# Shaping a nanobody interface, substitution by substitution

The target is the anaphase-promoting complex subunit 2 C-terminal domain-containing protein from Thermaceae.

Target sequence, possibly a single domain: MDREAWVMRAVEALRFATFKDIQRYLDEEGEPFSKKELEDTLKALVAKGLLEEKEGTYRLARKKGSAEALKKLFGD

Starting nanobody, numbered sequentially rather than by an antibody scheme: EVQLVESGGGLVQPGRSLTLSCAASGFTDIFSAYGWYRQAPGKQRELVAAIFFSFIYYADSVKGRFTISRDNAKNSIYLQMNSLRPEDTALYYCARNEGGFSYGPHFVWGQGTQVTVSS

Folding the sequences together gives this model.
Amino acid sequence: MDREAWVMRAVEALRFATFKDIQRYLDEEGEPFSKKELEDTLKALVAKGLLEEKEGTYRLARKKGSAEALKKLFGD
Amino acid sequence: EVQLVESGGGLVQPGRSLTLSCAASGFTDIFSAYGWYRQAPGKQRELVAAIFFSFIYYADSVKGRFTISRDNAKNSIYLQMNSLRPEDTALYYCARNEGGFSYGPHFVWGQGTQVTVSS
């Protein structure tokens, strides 16, 4: 199970989501994350440029950073 | 275990179109990242297009001519190839990244489908 894909699904569905919003979404989908798992996953996705964080709210990254991040998934 | 099966390759004239399909079977997560690679004889394999949720990537050599898409209901990924050129001749592979971002890339590959563009 790809934790990053699940978190990306949550943020896409919620559009603008706090940590607790994402946690609730994952719980309701039957895919609960521990606090540490969700923290680590969100940190990784932000560092890779797939999510943007502002004042505790997460959203999918805008166009420029996402192409670079997608290339990185495929080893280049 | 995921299996990928490509189809839709063939011999076509320059300027024509083909649609490649990649059907995923077994345990699949429709939220995984998928890519199309191609490899011509004597050349390195290159990433042609990739899709992950709403994020899409195209190699510069195919932008404006190729379109990647996903049909989640059919667990399938497509590559629409328009305005084909002889230099597009290659074996085209579908790949799925099973490792995600957390553990580095771990790909599942299909067997490939041949596309030949010639007069």

Every structure and binding outcome here is a computational prediction, not an assay result.

## 1. D29S and G35P

With D29S and G35P in the binder's CDR1 loop, predicted binding improves. The starting design has no reliable placement on the target, whereas this candidate rests P35 against the target's helical F74. Binder S29 makes no lasting contact. Either substitution could be responsible, and both carry forward.

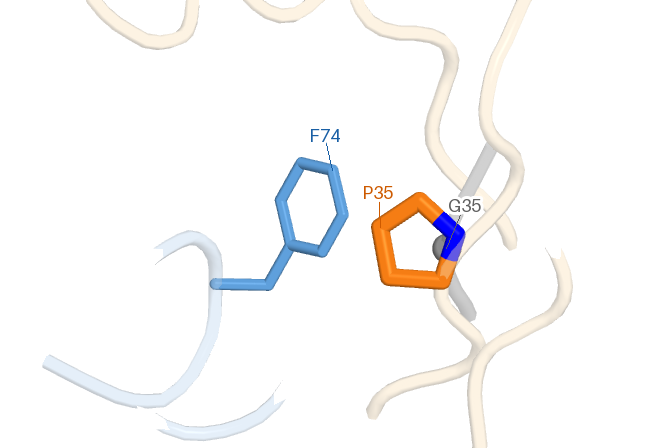
G35P beside target F74, with the old residue in gray, the new in orange and the target in blue. In every panel, a dashed line is a polar contact in that particular model; the text follows the consensus of the predictions, so the two can differ.

## 2. P105A

P105A, in CDR3, leaves predicted affinity about level. Proline touches target F74 and alanine does not, while binder F101 trades target K48 and L73 for E4. The proline's contact appears dispensable, but the substitution is not kept.

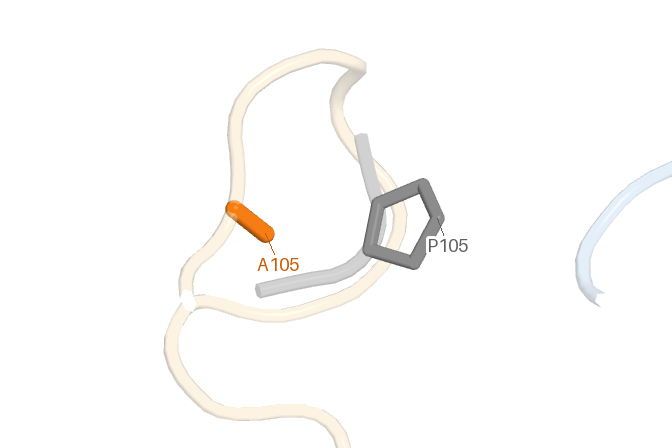
P105A, with the old binder laid onto the new pose and no target residue near enough to draw.

## 3. T28I and P35G

With T28I and P35G, the binder is expected to hold the target less tightly. Binder T28 has no stable contact to lose, while P35 meets target F74. The candidate cannot be placed reliably, so neither CDR1 substitution can be singled out. Both are dropped.

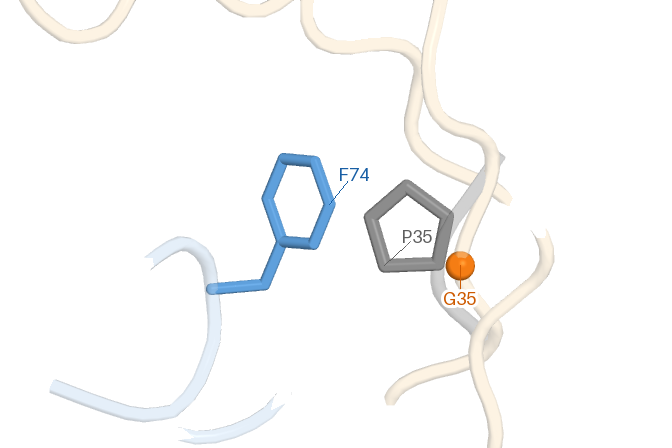
P35G near target F74, with the candidate laid onto the earlier pose.

## 4. F52Y, F101L and H106D

For F52Y, F101L and H106D together, computed affinity is similar to that of the best design so far. In CDR2, Y52 still meets target L70. In CDR3, L101 keeps a backbone hydrogen bond to target K48 but loses phenylalanine's packing against K48, L50, L73 and F74. Binder position 106 stays disengaged. None is retained.

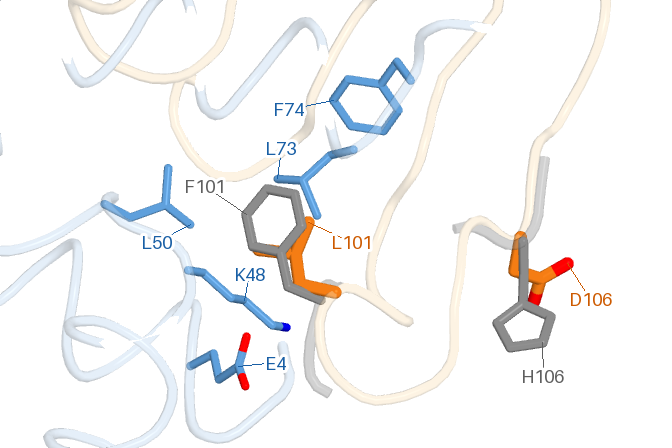
F101L and H106D with target E4, K48, L50, L73 and F74.

## 5. F52Y

The candidate with F52Y alone is predicted to bind more strongly. Tyrosine preserves the aromatic contact with target L70 and also reaches L50, plausibly covering more hydrophobic surface. This suggests that the other two substitutions in candidate 4 together offset its benefit. F52Y carries forward.

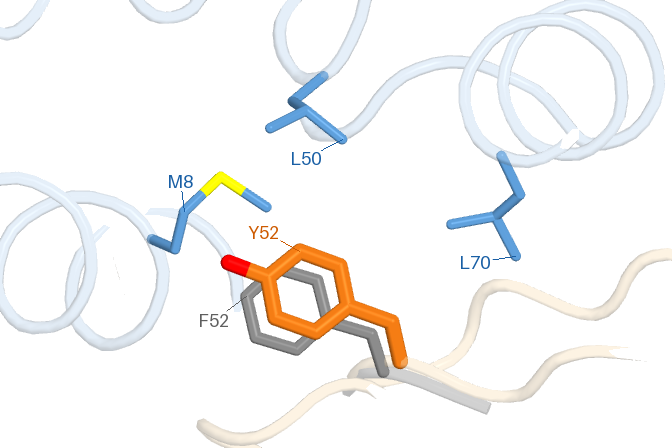
F52Y among target M8, L50 and L70.

## 6. A33L

Introduced into CDR1, A33L impairs modelled binding. Both side chains touch target F74, but binder F31 loses target M1 and binder Y57 loses target A67. With these neighbors, the extra bulk may shift the fit. Alanine stays.

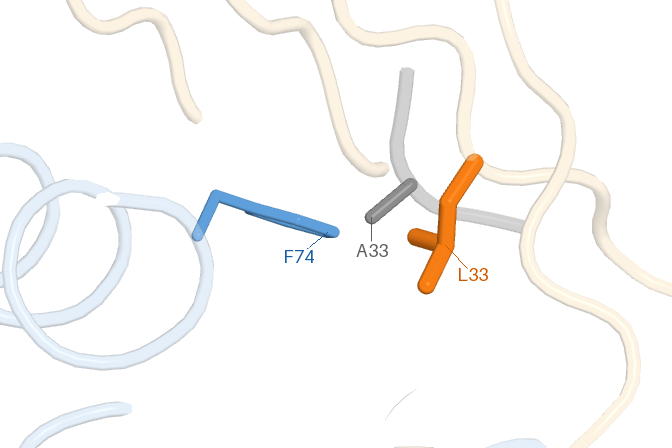
A33L next to target F74.

## 7. I30S

With I30S in CDR1, predicted binding holds steady. Neither the hydrophobic isoleucine nor the small, polar serine engages the target consistently, which may explain the indifference. The best design so far is unchanged.

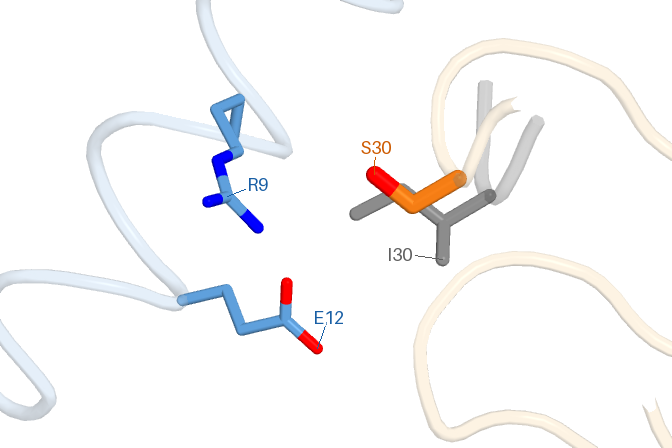
I30S with target R9 and E12.

## 8. A33P

A33P brings a loss of predicted affinity. Proline meets target F74 as alanine does, while binder F53 gains target A5 and binder Y57 loses target A67. Proline's constrained backbone may reshape CDR1 unfavorably, and it is set aside.

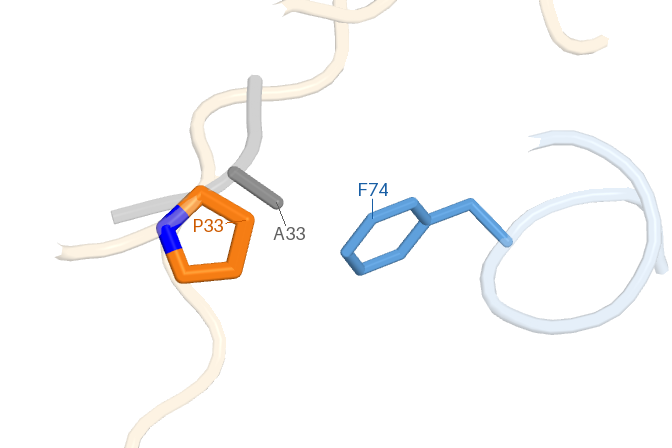
A33P next to target F74.

## 9. I30R, Y52I and F55L

With I30R, Y52I and F55L, the binder's expected grip weakens. Previously disengaged, position 30 only grazes target M1. In CDR2, I52 loses target L50, and L55 loses target M8 and L70. Binder F101 also swaps target F74 for E4. Removing the aromatic rings may thin the hydrophobic packing, though no substitution is isolated. All are dropped.

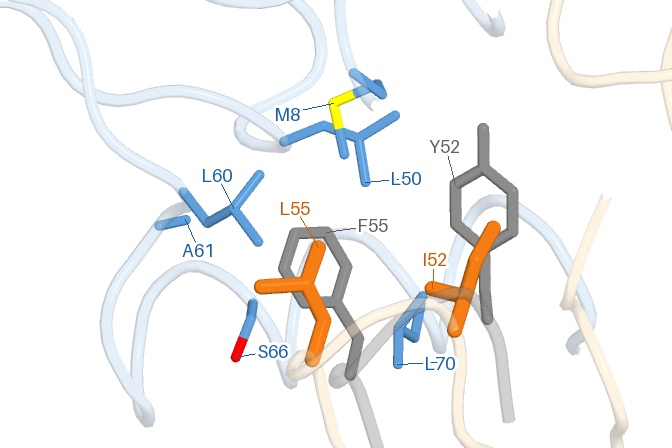
F55L and Y52I with target M8, L50, L60, A61, S66 and L70.

## 10. A50S

For A50S in CDR2, computed affinity is lower than for the best design so far. Both residues merely brush target L70 and F74, so the contacts offer no clear explanation. A hydroxyl may be costly in such oily surroundings. Alanine remains.

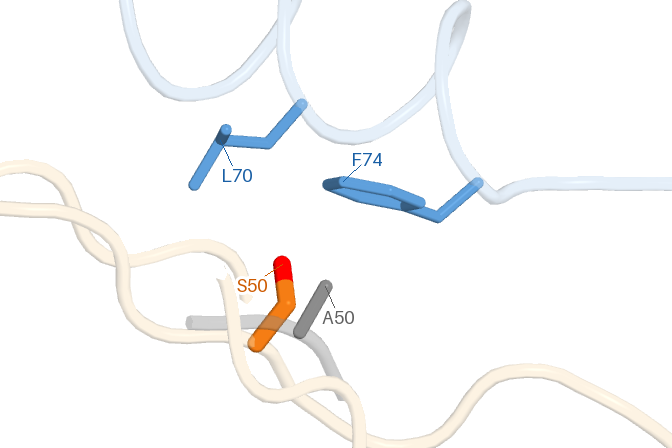
A50S near target L70 and F74.

## 11. F53I

The F53I candidate is predicted to bind far more strongly. This CDR2 position keeps target M8 and E12 but releases R9. Binder F31 moves from target M1 to E12, binder Y52 gains target M8, and binder S102 hydrogen-bonds to target E4. The smaller, branched side chain may let the binder settle better against this helix. F53I carries forward.

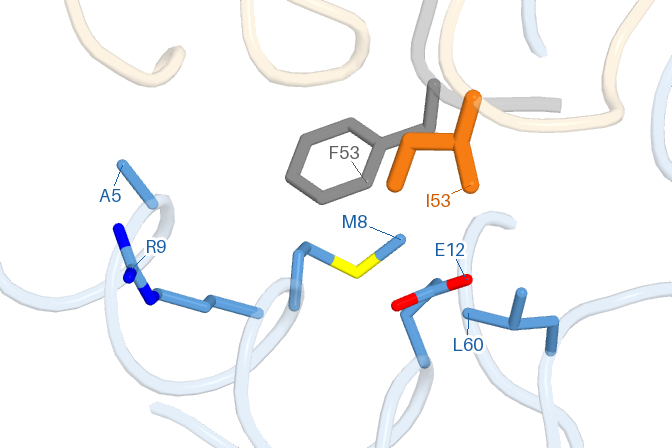
F53I with target A5, M8, R9, E12 and L60.

## 12. F31E, Y52M and G100H

Introduced together, F31E, Y52M and G100H severely impair modelled binding. Beforehand, F31 lies against target R9 and E12, Y52 meets target M8 and L70, and G100 makes a backbone hydrogen bond to target D2. Afterward, no dependable binding arrangement emerges, leaving the cause unresolved. The candidate is discarded.

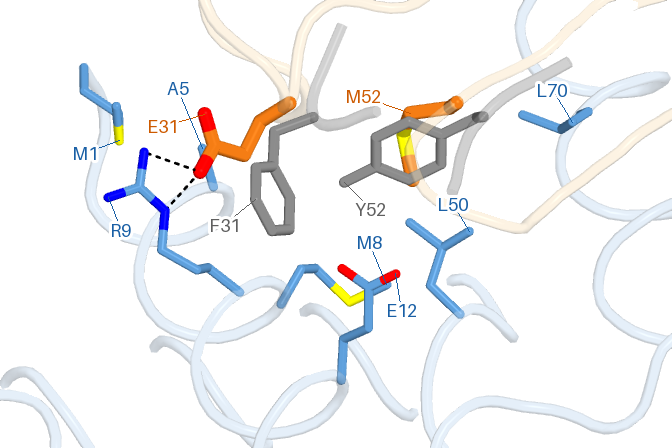
F31E and Y52M with target residues including M8, R9, E12 and L70.

## 13. G100L

With G100L in CDR3, predicted binding worsens. Glycine's backbone hydrogen bond to target D2 gives way to glancing contacts with D2, K48, L73 and F74. Binder F101 also loses its backbone bond to target E4 and its packing against K48 and L73. The loop may need glycine's compactness or flexibility, and G100 stays.

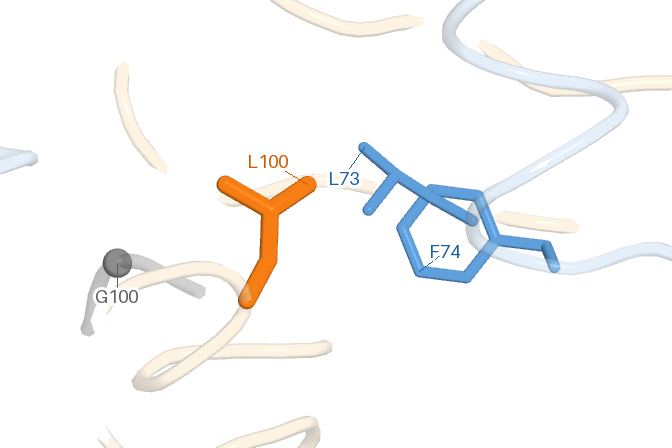
G100L near target L73 and F74, with the old binder laid onto the new pose.

## 14. I30N, Y103G and G104P

I30N, Y103G and G104P together reduce predicted affinity. Binder I30 by now leans on target E12, a contact asparagine lacks. CDR3 positions 103 and 104 have no persistent contact either way, yet binder F55 loses target A61 and binder F101 loses target F74. Altered loop shape could contribute. None is kept.

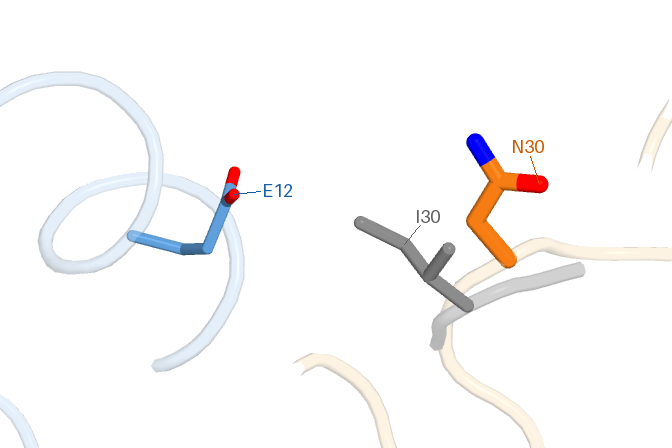
I30N beside target E12.

## 15. S102K and Y103A

With S102K and Y103A in CDR3, the binder is expected to attach less firmly. Serine's hydrogen bonds to target E4 disappear, and lysine only skims the like-charged target K48. Position 103 remains disengaged. Binder F101 loses its backbone bond to target E4, and binder F31 loses target E12. Disrupted hydrogen bonding is a plausible cause, and the pair is dropped.

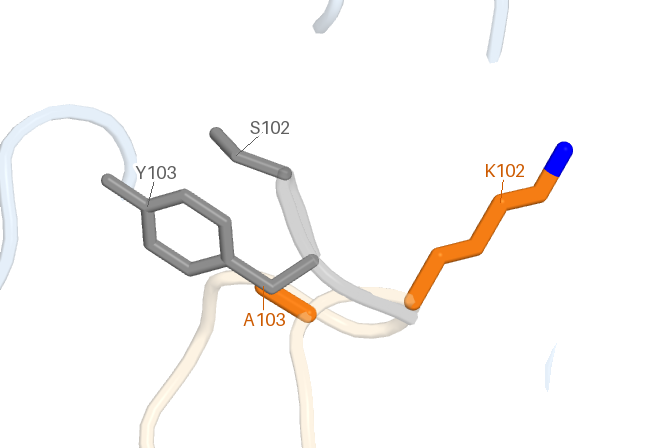
S102K and Y103A, with the old binder laid onto the new pose and no target residue near enough to draw.

## 16. A33L, P35G and F101L

For A33L, P35G and F101L, computed affinity is higher than for the best design so far. L33 reaches target L73 as well as F74, while position 35 still just brushes F74. L101 packs against target E4, A5 and L73, where phenylalanine meets K48, L50, L73 and F74. Its backbone keeps the bond to target K48 and switches from E4 to D2.

Elsewhere, binder A50 settles onto target L70 and F74, binder L47 moves from target G75 to K71, and binder Y52 releases target M8 and L70. Each substitution has appeared in a candidate that brought no gain, so their value seems to depend on one another or on the surrounding sequence, which now includes I53. All three carry forward.

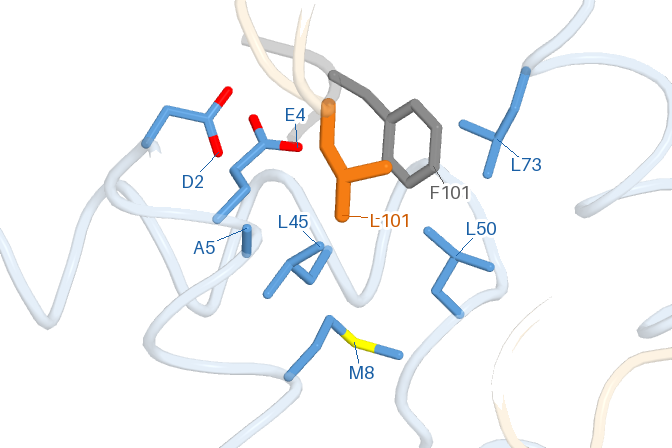
F101L among target D2, E4, A5, M8, L45, L50 and L73.

## 17. F31D

The F31D candidate is predicted to bind far less strongly. In CDR1, aspartate forms a salt bridge with target R9, replacing phenylalanine's packing against R9 and E12. Binder I30 also loses target E12. New contacts elsewhere, including a hydrogen bond from binder N97 to the backbone of target L73, do not compensate. The ring may suit the carbon stems of these charged side chains, while E12 could repel aspartate. F31 stays.

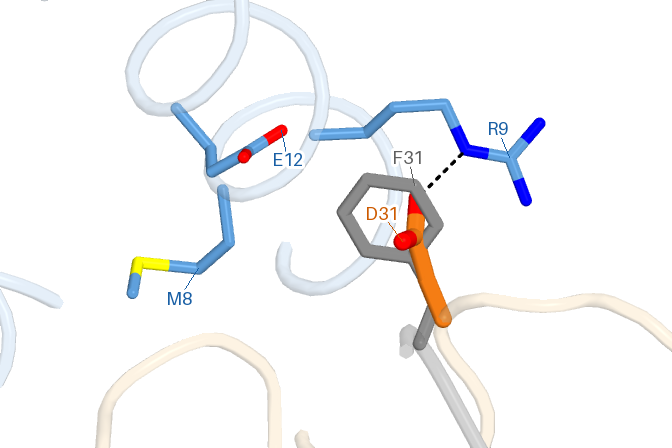
F31D with target M8, R9 and E12.

## 18. L33P, L101F and F107L

Introduced together, L33P, L101F and F107L sharply impair modelled binding. P33 retains target L73 and F74, and L107 in CDR3 retains F74. F101 adds target L50 but loses the backbone bond to K48, while binder Y52 and N97 gain contacts. These changes do not readily explain so large a drop, although proline at 33 also fares poorly in candidate 8. None is adopted.

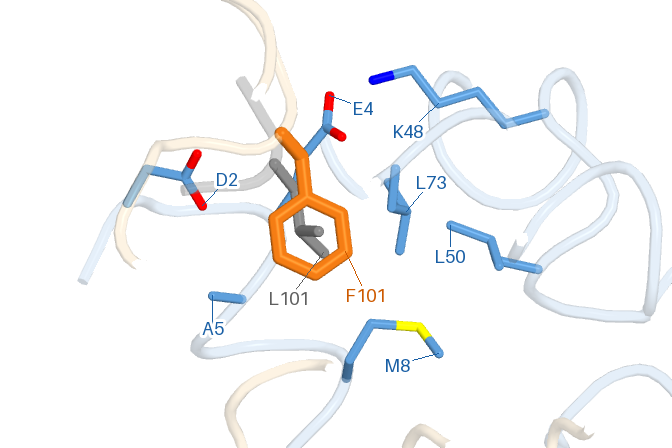
L101F with target D2, E4, A5, M8, K48, L50 and L73.

## The final design

Candidate 16 is the overall best, with a confidently modelled interface and far better predicted binding than the start. It carries D29S, A33L, F52Y, F53I and F101L, with position 35 back to glycine.

Final sequence: EVQLVESGGGLVQPGRSLTLSCAASGFTSIFSLYGWYRQAPGKQRELVAAIYISFIYYADSVKGRFTISRDNAKNSIYLQMNSLRPEDTALYYCARNEGGLSYGPHFVWGQGTQVTVSS

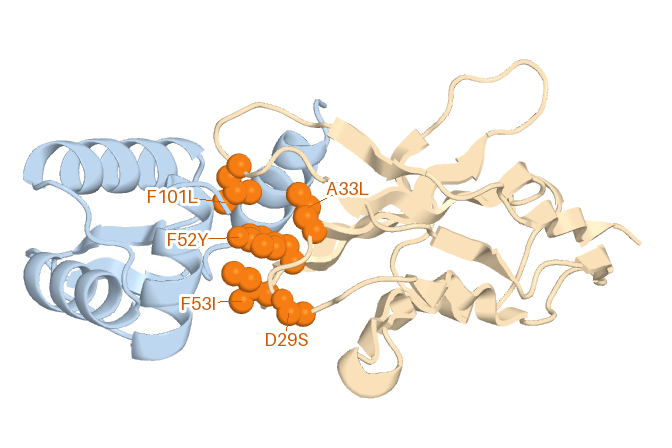
The final complex, with the target pale blue, the binder pale orange and side chains that differ from the start as orange spheres.

## What this target wants

The predictions favor hydrophobic coverage of the target's helical stretch from S66 to F74. Binder L33, A50 and F107 gather around target F74, joined by framework Y37 and L47. Binder Y57 covers target A67, L70 and K71, while the aromatic F55 spans target M8, L50, L60, A61, S66 and L70.

Along the target helix bearing M8, R9 and E12, they favor nonpolar side chains despite the charges: phenylalanine at binder 31 and isoleucine at 53, with I30 alongside. In CDR3, they favor glycine at 100, leucine at 101 in its final surroundings, and a small hydrogen-bonding serine at 102, a segment that engages target D2, E4 and K48. Tyrosine at binder 52 helps when introduced, though it has no steady contact in the final model.

In the binder, the predictions argue against acid at 31, proline at 33, serine at 50 and bulk at 100. Less directly, they caution against shrinking F55 or placing lysine at 102. Positions 33, 35 and 101 are best judged together, since a substitution that hurts alone can belong to a favored combination.